# Mutating an antibody Fv against a YmgB/AriR family protein

The target is the biofilm development regulator YmgB/AriR family protein from Pantoea piersonii.

Target sequence (residues written without a prefix): MSDKSSEMLLCTLKEKALSDEAAVRYLTIGMIVCELIRAEKPVSRKSICCKLLKRLEQTQDKEEERIYYRLFRMLFGRQ

Starting Fv (heavy chain H: and light chain L:, each numbered sequentially): VH: EVKLVESGGGLVQPGGSLSLSCAASGFASDDVAETWVRQPPGKALEWLALIKSEENGLTTEYSASVKGRFTISRDNSQSILYLQMNALRAEDSATYYCTRNLGDLNFPLYWGQGTTLTVSS VL: DIQMTQSPASLSVSVGETVTITCRATKNIGNWLAWYQQKQGRSPQLLVYAASILRDGVPSRFSGSGSGTQFSLRINSLQSEDFGNYYCQHAYNPRITFGGGTKLEIK

Predicted starting complex, target first:
């Protein structure tokens, strides 16, 4: 398996996702899931939210902050 | 990280009016709901008012204790939240906190340090 | 409006003990509940949201549980920095309310 091919595909997806907010949200969730899997941690709404809140509190980019808030809404849905 | 700073508290006579403001420094998204919560000395927290994000129509909600006397508003261009308080009473004496919620979810995430209002003759 | 009944109103305990604080809602609120810690002279800080999800940086000795109308905050192996006031808060709708608070004091 070529790690370079996978990295190139991911980079291409990130570039395309920058033009579509929904795609950026999905890519962000995907990166969090990959991070959890590499750390051998469970993948759940709880663990995703923990990683997401860490990112939210560390970001200094308004567009990233907006994406993270919309991800929280998506993960919890309407109430 | 967003930092919230309330201002405008002080000493006011019963029946008076006062306007509080809450400035956000650092990165502050307009996509969040904002609230005011107060705490009388030695007492529990009491939610007062909420204003939704512009995307959600800037709609407001008020607790029964302040409805008709207090008005919440926001200026997204300056990242400032306001609370206009009229017809103040002794029981309005408290520390007032502004909050920014976890987006449009009703969980106050960021809290200011508080500003103190004393209503006495 | 939904009311939150919190108990006990106060606890006097020693470092190392395990404590449980409970909160009851007058209506089924699902998992729409948060817990806050407020140390003396400071503003409240979010500890737990959605009943059981810890805010980043909150020690694992804290855990939230419950759903519907009954909720608990458990603090295992209590540390000196854990003393202060604790509040539950329903997030079911925009008209949020807080519990009456629990004062956790060192014995």
């Amino acid at each position: 398996m070529s790690d370079k091919s996978s990295e190139m595909l991911l980079c291409t997806l990130k570039e395309k996702a920058l033009s579509d907010e929904a795609a950026v949200r999905y890519l962000t969730i995907g990166m969090i899931v990959c991070e959890l899997i590499r750390a051998e941690k469970p993948v759940s709404r709880k663990s995703i939210c923990c990683k997401l809140l860490k990112r939210l509190e560390q970001t200094q980019d308004k567009e990233e902050e907006r994406i993270y808030y919309r991800l929280f809404r998506m993960l919890f849905g309407r109430q | 990280e967003v930092k919230l700073v309330e201002s405008g508290g002080g000493l006011v006579q019963p029946g008076g009016s006062l306007s509080l403001s809450c400035a956000a420094s650092g990165f502050a998204s307009d996509d969040v709901a904002e609230t005011w919560v107060r705490q009388p000395p030695g007492k529990a927290l009491e939610w007062l008012a909420l204003i939704k994000s512009e995307e959600n129509g800037l709609t407001t909600e008020y607790s029964a204790s302040v409805k008709g006397r207090f008005t919440i508003s926001r200026d997204n261009s300056q990242s400032i939240l306001y609370l206009q308080m009229n017809a103040l009473r002794a029981e309005d004496s408290a520390t007032y906190y502004c909050t920014r919620n976890l987006g449009d979810l009703n969980f106050p995430l960021y809290w200011g340090q508080g500003t103190t209002l004393t209503v006495s003759s | 409006d939904i009311q939150m009944t919190q108990s006990p109103a106060s606890l006097s305990v020693s470092v190392g003990e395990t404590v449980t604080i409970t909160c009851r809602a007058t209506k089924n609120i699902g998992n729409w509940l948060a817990w806050y810690q407020q140390k003396q002279g400071r503003s409240p800080q979010l500890l737990v949201y959605a009943a059981s999800i810890l805010r980043d940086g909150v020690p694992s000795r804290f855990s939230g549980s419950g759903s519907g109308t009954q909720f608990s905050l458990r603090i295992n192996s209590l540390q000196s920095e854990d003393f202060g006031n604790y509040y539950c808060q329903h997030a079911y709708n925009p008209r949020i309310t807080f519990g009456g608070g629990t004062k956790l004091e060192i014995k």

All structures and binding effects described here come from computation, not measurement.

## Round 1: H:V32P

What happens when proline replaces H:V32, which rests against the target's Y69?

The mutation is predicted to be very harmful, so the starting sequence remains the working design. No reliable binding arrangement emerges, possibly because proline restricts the backbone of CDR-H1.

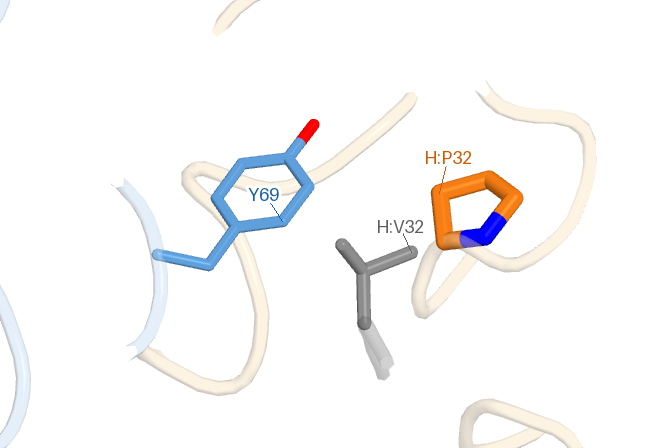
H:V32P beside Y69, with the old side chain gray, the new one orange and target residues blue. Here and below, any dashes link polar atoms that lie close in one sampled model; only those that persist from model to model count as bonds in the text.

## Round 2: H:L105Y

H:L105 in CDR-H3 lies against F72 and F76. How does tyrosine fare there?

It is predicted to be helpful and joins the working design. Tyrosine keeps both contacts, reaches Q79 and hydrogen-bonds to the backbone of F72 and G77. Together with new hydrogen bonds from H:S29 to E65 and the H:N106 backbone to Q79, this probably outweighs lost salt bridges to R66 and R70.

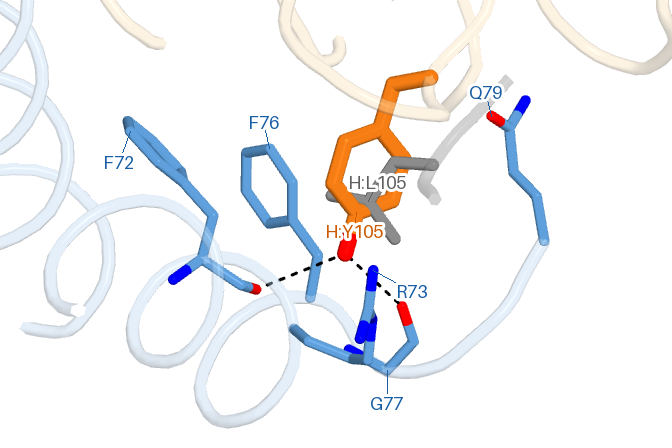
H:L105Y with F72, F76, G77 and Q79.

## Round 3: H:E34M + H:S53N + L:W32Y + L:I53L

L:W32 touches Q79, and L:I53 meets K46, C49, C50 and F76, while H:E34 and H:S53 have no steady target contact. What if all four change?

The combination is predicted to be harmful and is dropped. L:Y32 adds F76, but L:L53 retains only K46, and L:Y49 loses F76. Thinner packing around CDR-L2 may be responsible, though no mutation is isolated.

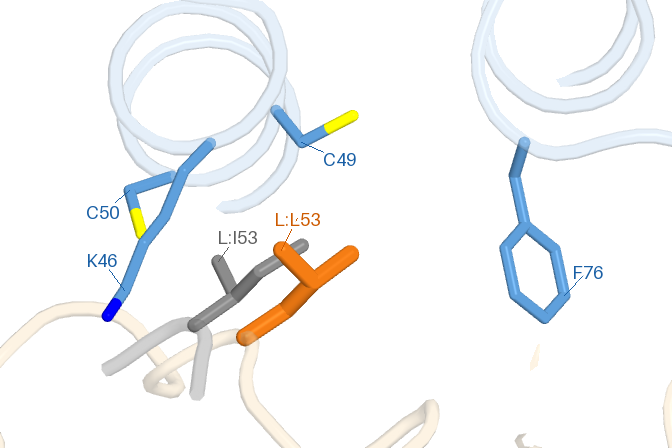
L:I53L with K46, C49, C50 and F76.

## Round 4: H:Y110H

H:Y110 in CDR-H3 leans on E57. What does histidine do in its place?

This swap is predicted to be very harmful, and tyrosine stays. The Fv cannot be placed reliably; perhaps the larger ring supports the loop as well as touching the target.

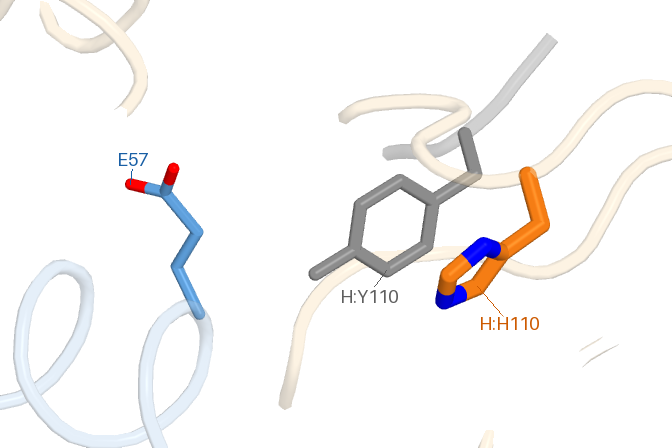
H:Y110H beside E57.

## Round 5: H:S29F + H:L102F + H:Y105L + L:D56E

H:S29 hydrogen-bonds to E65, H:L102 touches F72, H:Y105 engages F72, F76, G77 and Q79, and L:D56 meets K54. How does replacing them together turn out?

The set is predicted to be strongly harmful and is discarded. No dependable complex results. The added phenylalanines might crowd the interface, but the cause cannot be assigned.

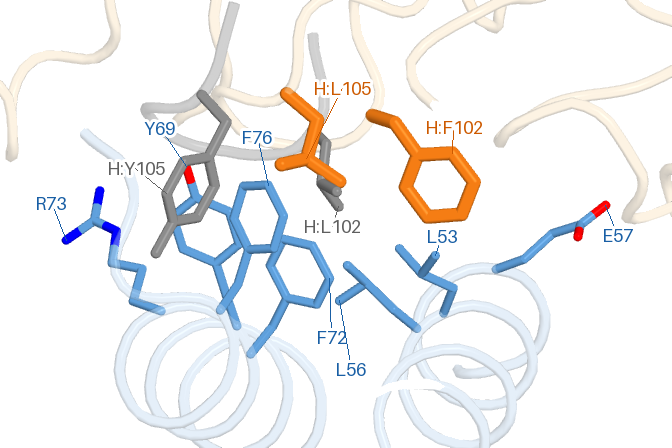
H:Y105L and H:L102F with Y69, F72 and F76.

## Round 6: H:F27R + L:Y49F + L:I53L + L:A91S

H:F27 lies along T59 to K62 and E65. Framework residue L:Y49 touches L53 and F76 and hydrogen-bonds to the C49 backbone, L:I53 meets K46, C49, C50 and F76, and the L:A91 backbone bonds to Q79. What follows from changing them?

These mutations are predicted to be harmful together and are not kept. H:R27 forms a salt bridge with E65 and bonds to the L56 backbone, but leaves T59 to K62. L:F49 loses F76 and, lacking a hydroxyl, the C49 bond. L:L53 also loses C49, while L:S91 still bonds to Q79. The losses plausibly outweigh the new charge pair.

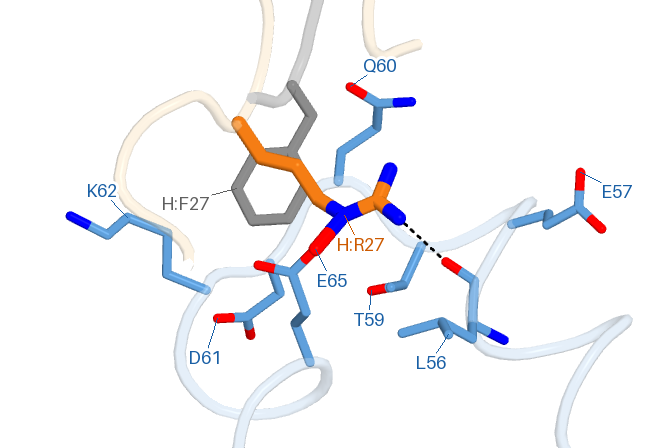
H:F27R with L56, T59 to K62 and E65.

## Round 7: L:W32F

What comes of shrinking L:W32, the CDR-L1 ring against Q79, to phenylalanine?

The smaller ring is predicted to be harmful, so tryptophan remains. Phenylalanine still touches Q79, but H:Y105 and H:N106 lose their hold on that residue. Tryptophan may help position the target's tail in this design.

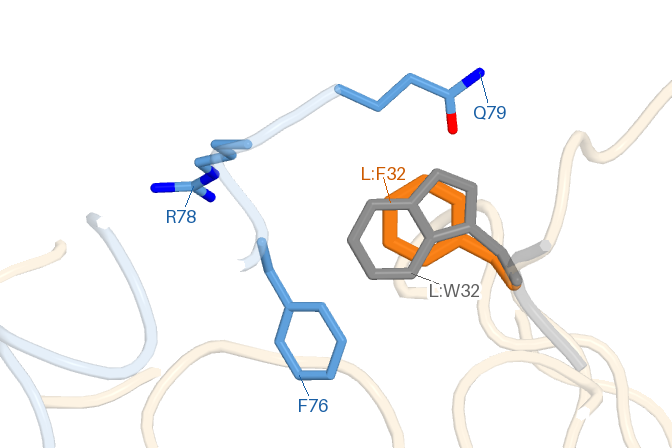
L:W32F with F76, R78 and Q79.

## Round 8: H:Y105L + L:N31D + L:W32F + L:N93D

H:Y105 engages F72, F76, G77 and Q79, and L:W32 touches Q79. What if both shrink while L:N31 and L:N93, neither in steady target contact, become aspartates?

This set is predicted to be helpful and becomes the working design. L:D31 forms a salt bridge with R45, H:L105 touches F72 and F76, L:F32 meets F76, and L:D93 finds no steady partner. Heavy-chain contacts with R66, Y69 and R70 return. Since L:W32F alone is unfavorable, its effect probably depends on its neighbors, with the interface now relying less on Q79.

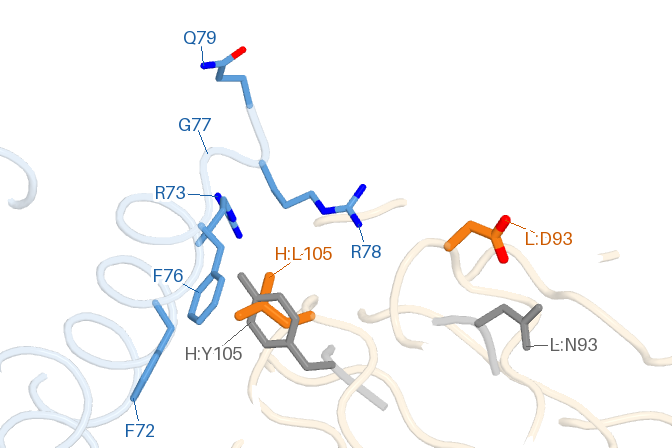
H:Y105L and L:N93D with F72, F76, R78 and Q79.

## Round 9: H:F27N + H:Y110D + L:F32L + L:Y92F

H:F27 contacts Q60, K62 and E65, and L:F32 contacts F76; H:Y110 grazes E57 and Y69, and L:Y92 grazes R78. How does the design respond to replacing these aromatics?

The change is predicted to be very harmful and is set aside. No trustworthy arrangement appears. Lost ring surface could contribute, as could repulsion between H:D110 and E57.

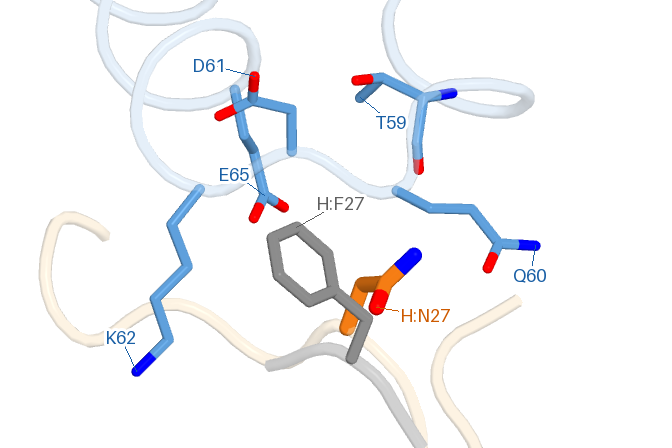
H:F27N, overlaid on the earlier design's pose, with Q60, K62 and E65.

## Round 10: L:D31S + L:S52A + L:Y92H + L:D93N

L:D31 pairs with R45, the L:S52 backbone bonds to K46, L:Y92 brushes R78, and L:D93 has no steady partner. What is the effect of mutating them all?

Doing so is predicted to be severely harmful, and the working design stands. The binding geometry becomes uncertain. Serine cannot supply the charge that pairs with R45, which is one possible reason.

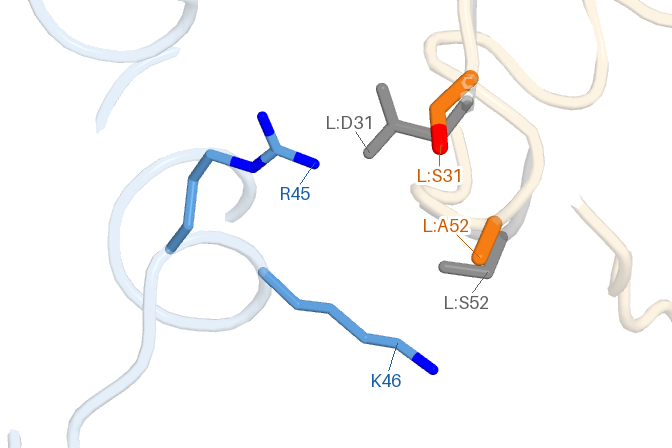
L:D31S and L:S52A, overlaid on the earlier design's pose, with R45 and K46.

## Round 11: H:L102V

H:L102 in CDR-H3 sits against Y69 and F72. How does valine compare?

Valine is predicted to be very harmful, so leucine is retained. The shorter side chain keeps F72 but misses Y69, and H:D31 loses its packing against R66. Leucine's reach appears important for spanning both target rings.

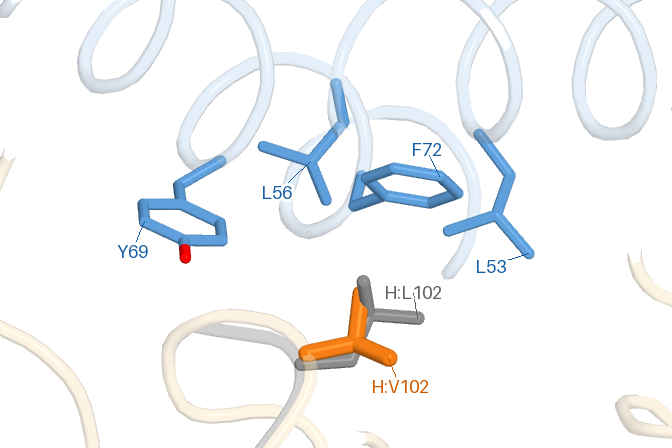
H:L102V with L53, L56, Y69 and F72.

## Round 12: H:F27V + L:S52V + L:I53R + L:L54Y

H:F27 touches Q60, K62 and E65. In CDR-L2, the L:S52 backbone bonds to K46, L:I53 meets K46 and C49, and L:L54 skims C50. Where does replacing them lead?

The group is predicted to be highly harmful and is left behind. Without a credible complex the reason is speculative, but L:R53 would bring positive charge near R45 and K46.

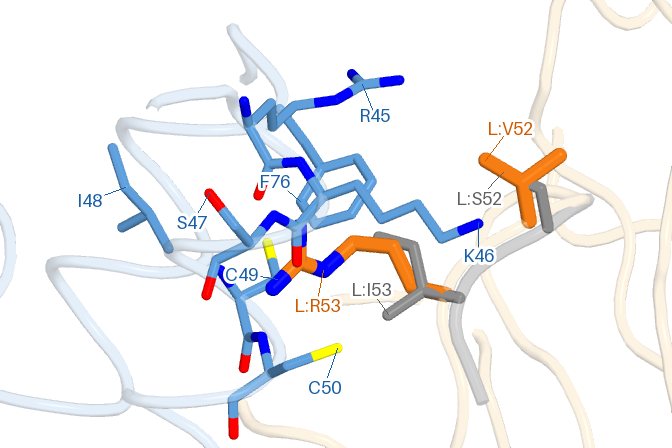
L:I53R and L:S52V, overlaid on the earlier design's pose, with R45, K46 and C49.

## Round 13: H:F27D + H:D31E + L:Y49N + L:L54N

H:F27 meets Q60, K62 and E65, H:D31 pairs with R66, L:Y49 contacts C49, L53, F72 and F76, and L:L54 lightly touches C50. What do these polar replacements do?

Together they are predicted to be very harmful, and none is kept. The Fv finds no convincing position. Asparagine probably cannot cover the hydrophobic patch under L:Y49, and H:D27 might repel E65.

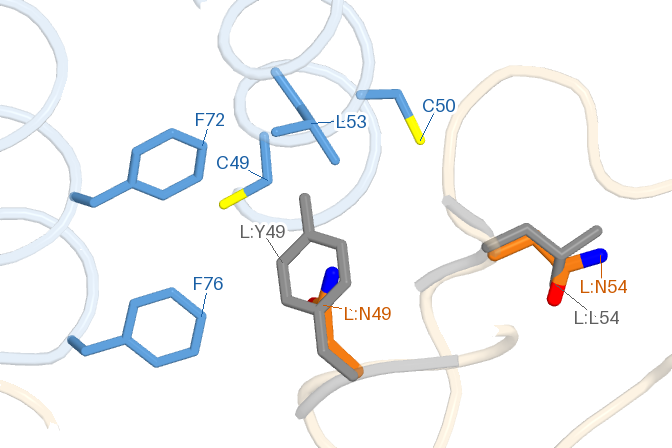
L:Y49N and L:L54N, overlaid on the earlier design's pose, with C49, C50, L53, F72 and F76.

## Round 14: H:V32P + H:K52R + H:L58F + H:P108L

H:V32 touches Y69, whereas H:K52 and H:L58 in CDR-H2 and H:P108 in CDR-H3 lack steady target contacts. What happens when they change together?

The combination is predicted to be helpful and is carried forward. H:P32 keeps Y69, and the other three still make no steady contact. H:S29 and the H:A28 backbone gain hydrogen bonds to E65, while H:E55 loses its salt bridge to R73. The loops may settle differently, though the contacts do not explain why proline is tolerated here and not in round 1.

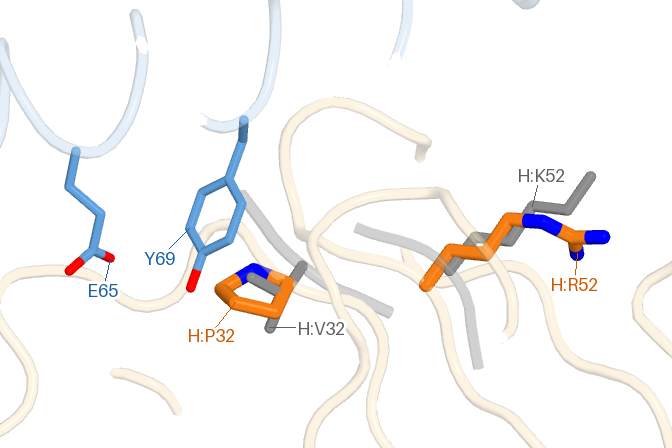
H:V32P and H:K52R with E65 and Y69.

## Round 15: H:A28G + H:D104E + L:D31E + L:A91R

H:A28 touches Q60 and bonds through its backbone to E65, H:D104 and L:D31 pair with R73 and R45 respectively, and L:A91 just reaches R78. How do the substitutions fare?

They are predicted to be strongly harmful as a set, leaving the working design unchanged. No reliable complex emerges. Longer acidic side chains might misalign the salt bridges, glycine might loosen CDR-H1, and L:R91 could repel R78.

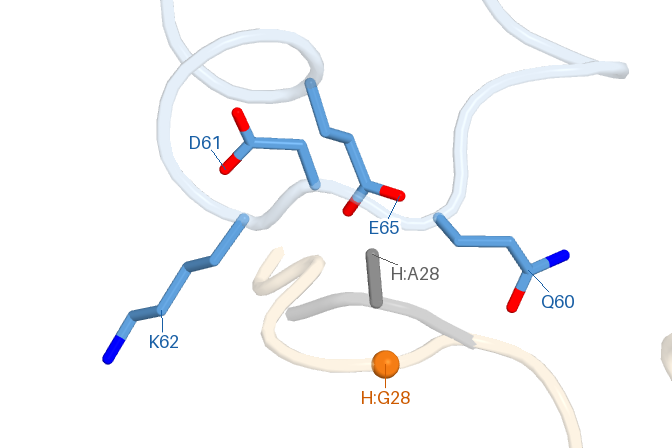
H:A28G, overlaid on the earlier design's pose, with Q60, D61, K62 and E65.

## What does this target want from a binder?

The best design comes from round 14 and carries H:V32P + H:K52R + H:L58F + H:P108L + L:N31D + L:W32F + L:N93D. It is predicted to be far better than the start, with moderate confidence in its modelled interface.

Final sequence: VH: EVKLVESGGGLVQPGGSLSLSCAASGFASDDPAETWVRQPPGKALEWLALIRSEENGFTTEYSASVKGRFTISRDNSQSILYLQMNALRAEDSATYYCTRNLGDLNFLLYWGQGTTLTVSS VL: DIQMTQSPASLSVSVGETVTITCRATKNIGDFLAWYQQKQGRSPQLLVYAASILRDGVPSRFSGSGSGTQFSLRINSLQSEDFGNYYCQHAYDPRITFGGGTKLEIK

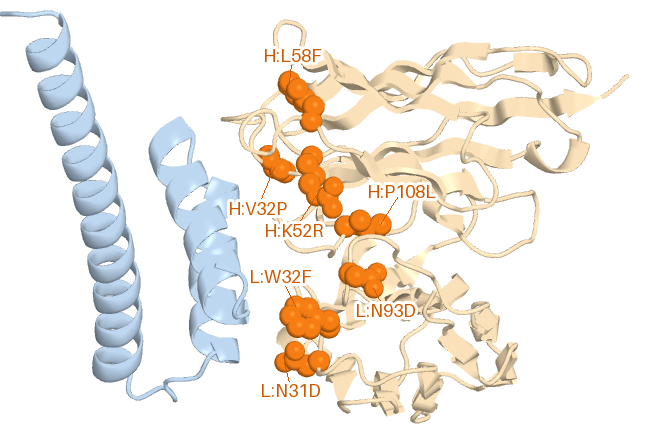
The whole final complex, with the target pale blue, the binder pale orange and side chains that differ from the start as orange spheres.

The predictions favor hydrophobic cover over the target's L53, Y69, F72 and F76, supplied by leucines at H:102, H:105 and H:109 and by the rings of H:F107, L:F32 and L:Y49. Leucine at H:102 and tyrosine at H:110, near E57, have direct support from single mutations. The preferred residues at H:32, H:105 and L:32 appear to depend on their surroundings.

Around that core, the predictions favor acidic side chains facing arginines: L:D31 with R45, H:D31 with R66, H:E55 with R70 and H:D104 with R73. Hydrogen bonds from H:A28 and H:S29 to E65, and from L:Y49 to the C49 backbone, complete the rim. The predictions argue against shortening H:L102 or putting histidine at H:110. More tentatively, since the evidence comes from combined mutations, they disfavor replacing H:F27, L:Y49 or L:I53, or adding positive charge near R45, K46 or R78.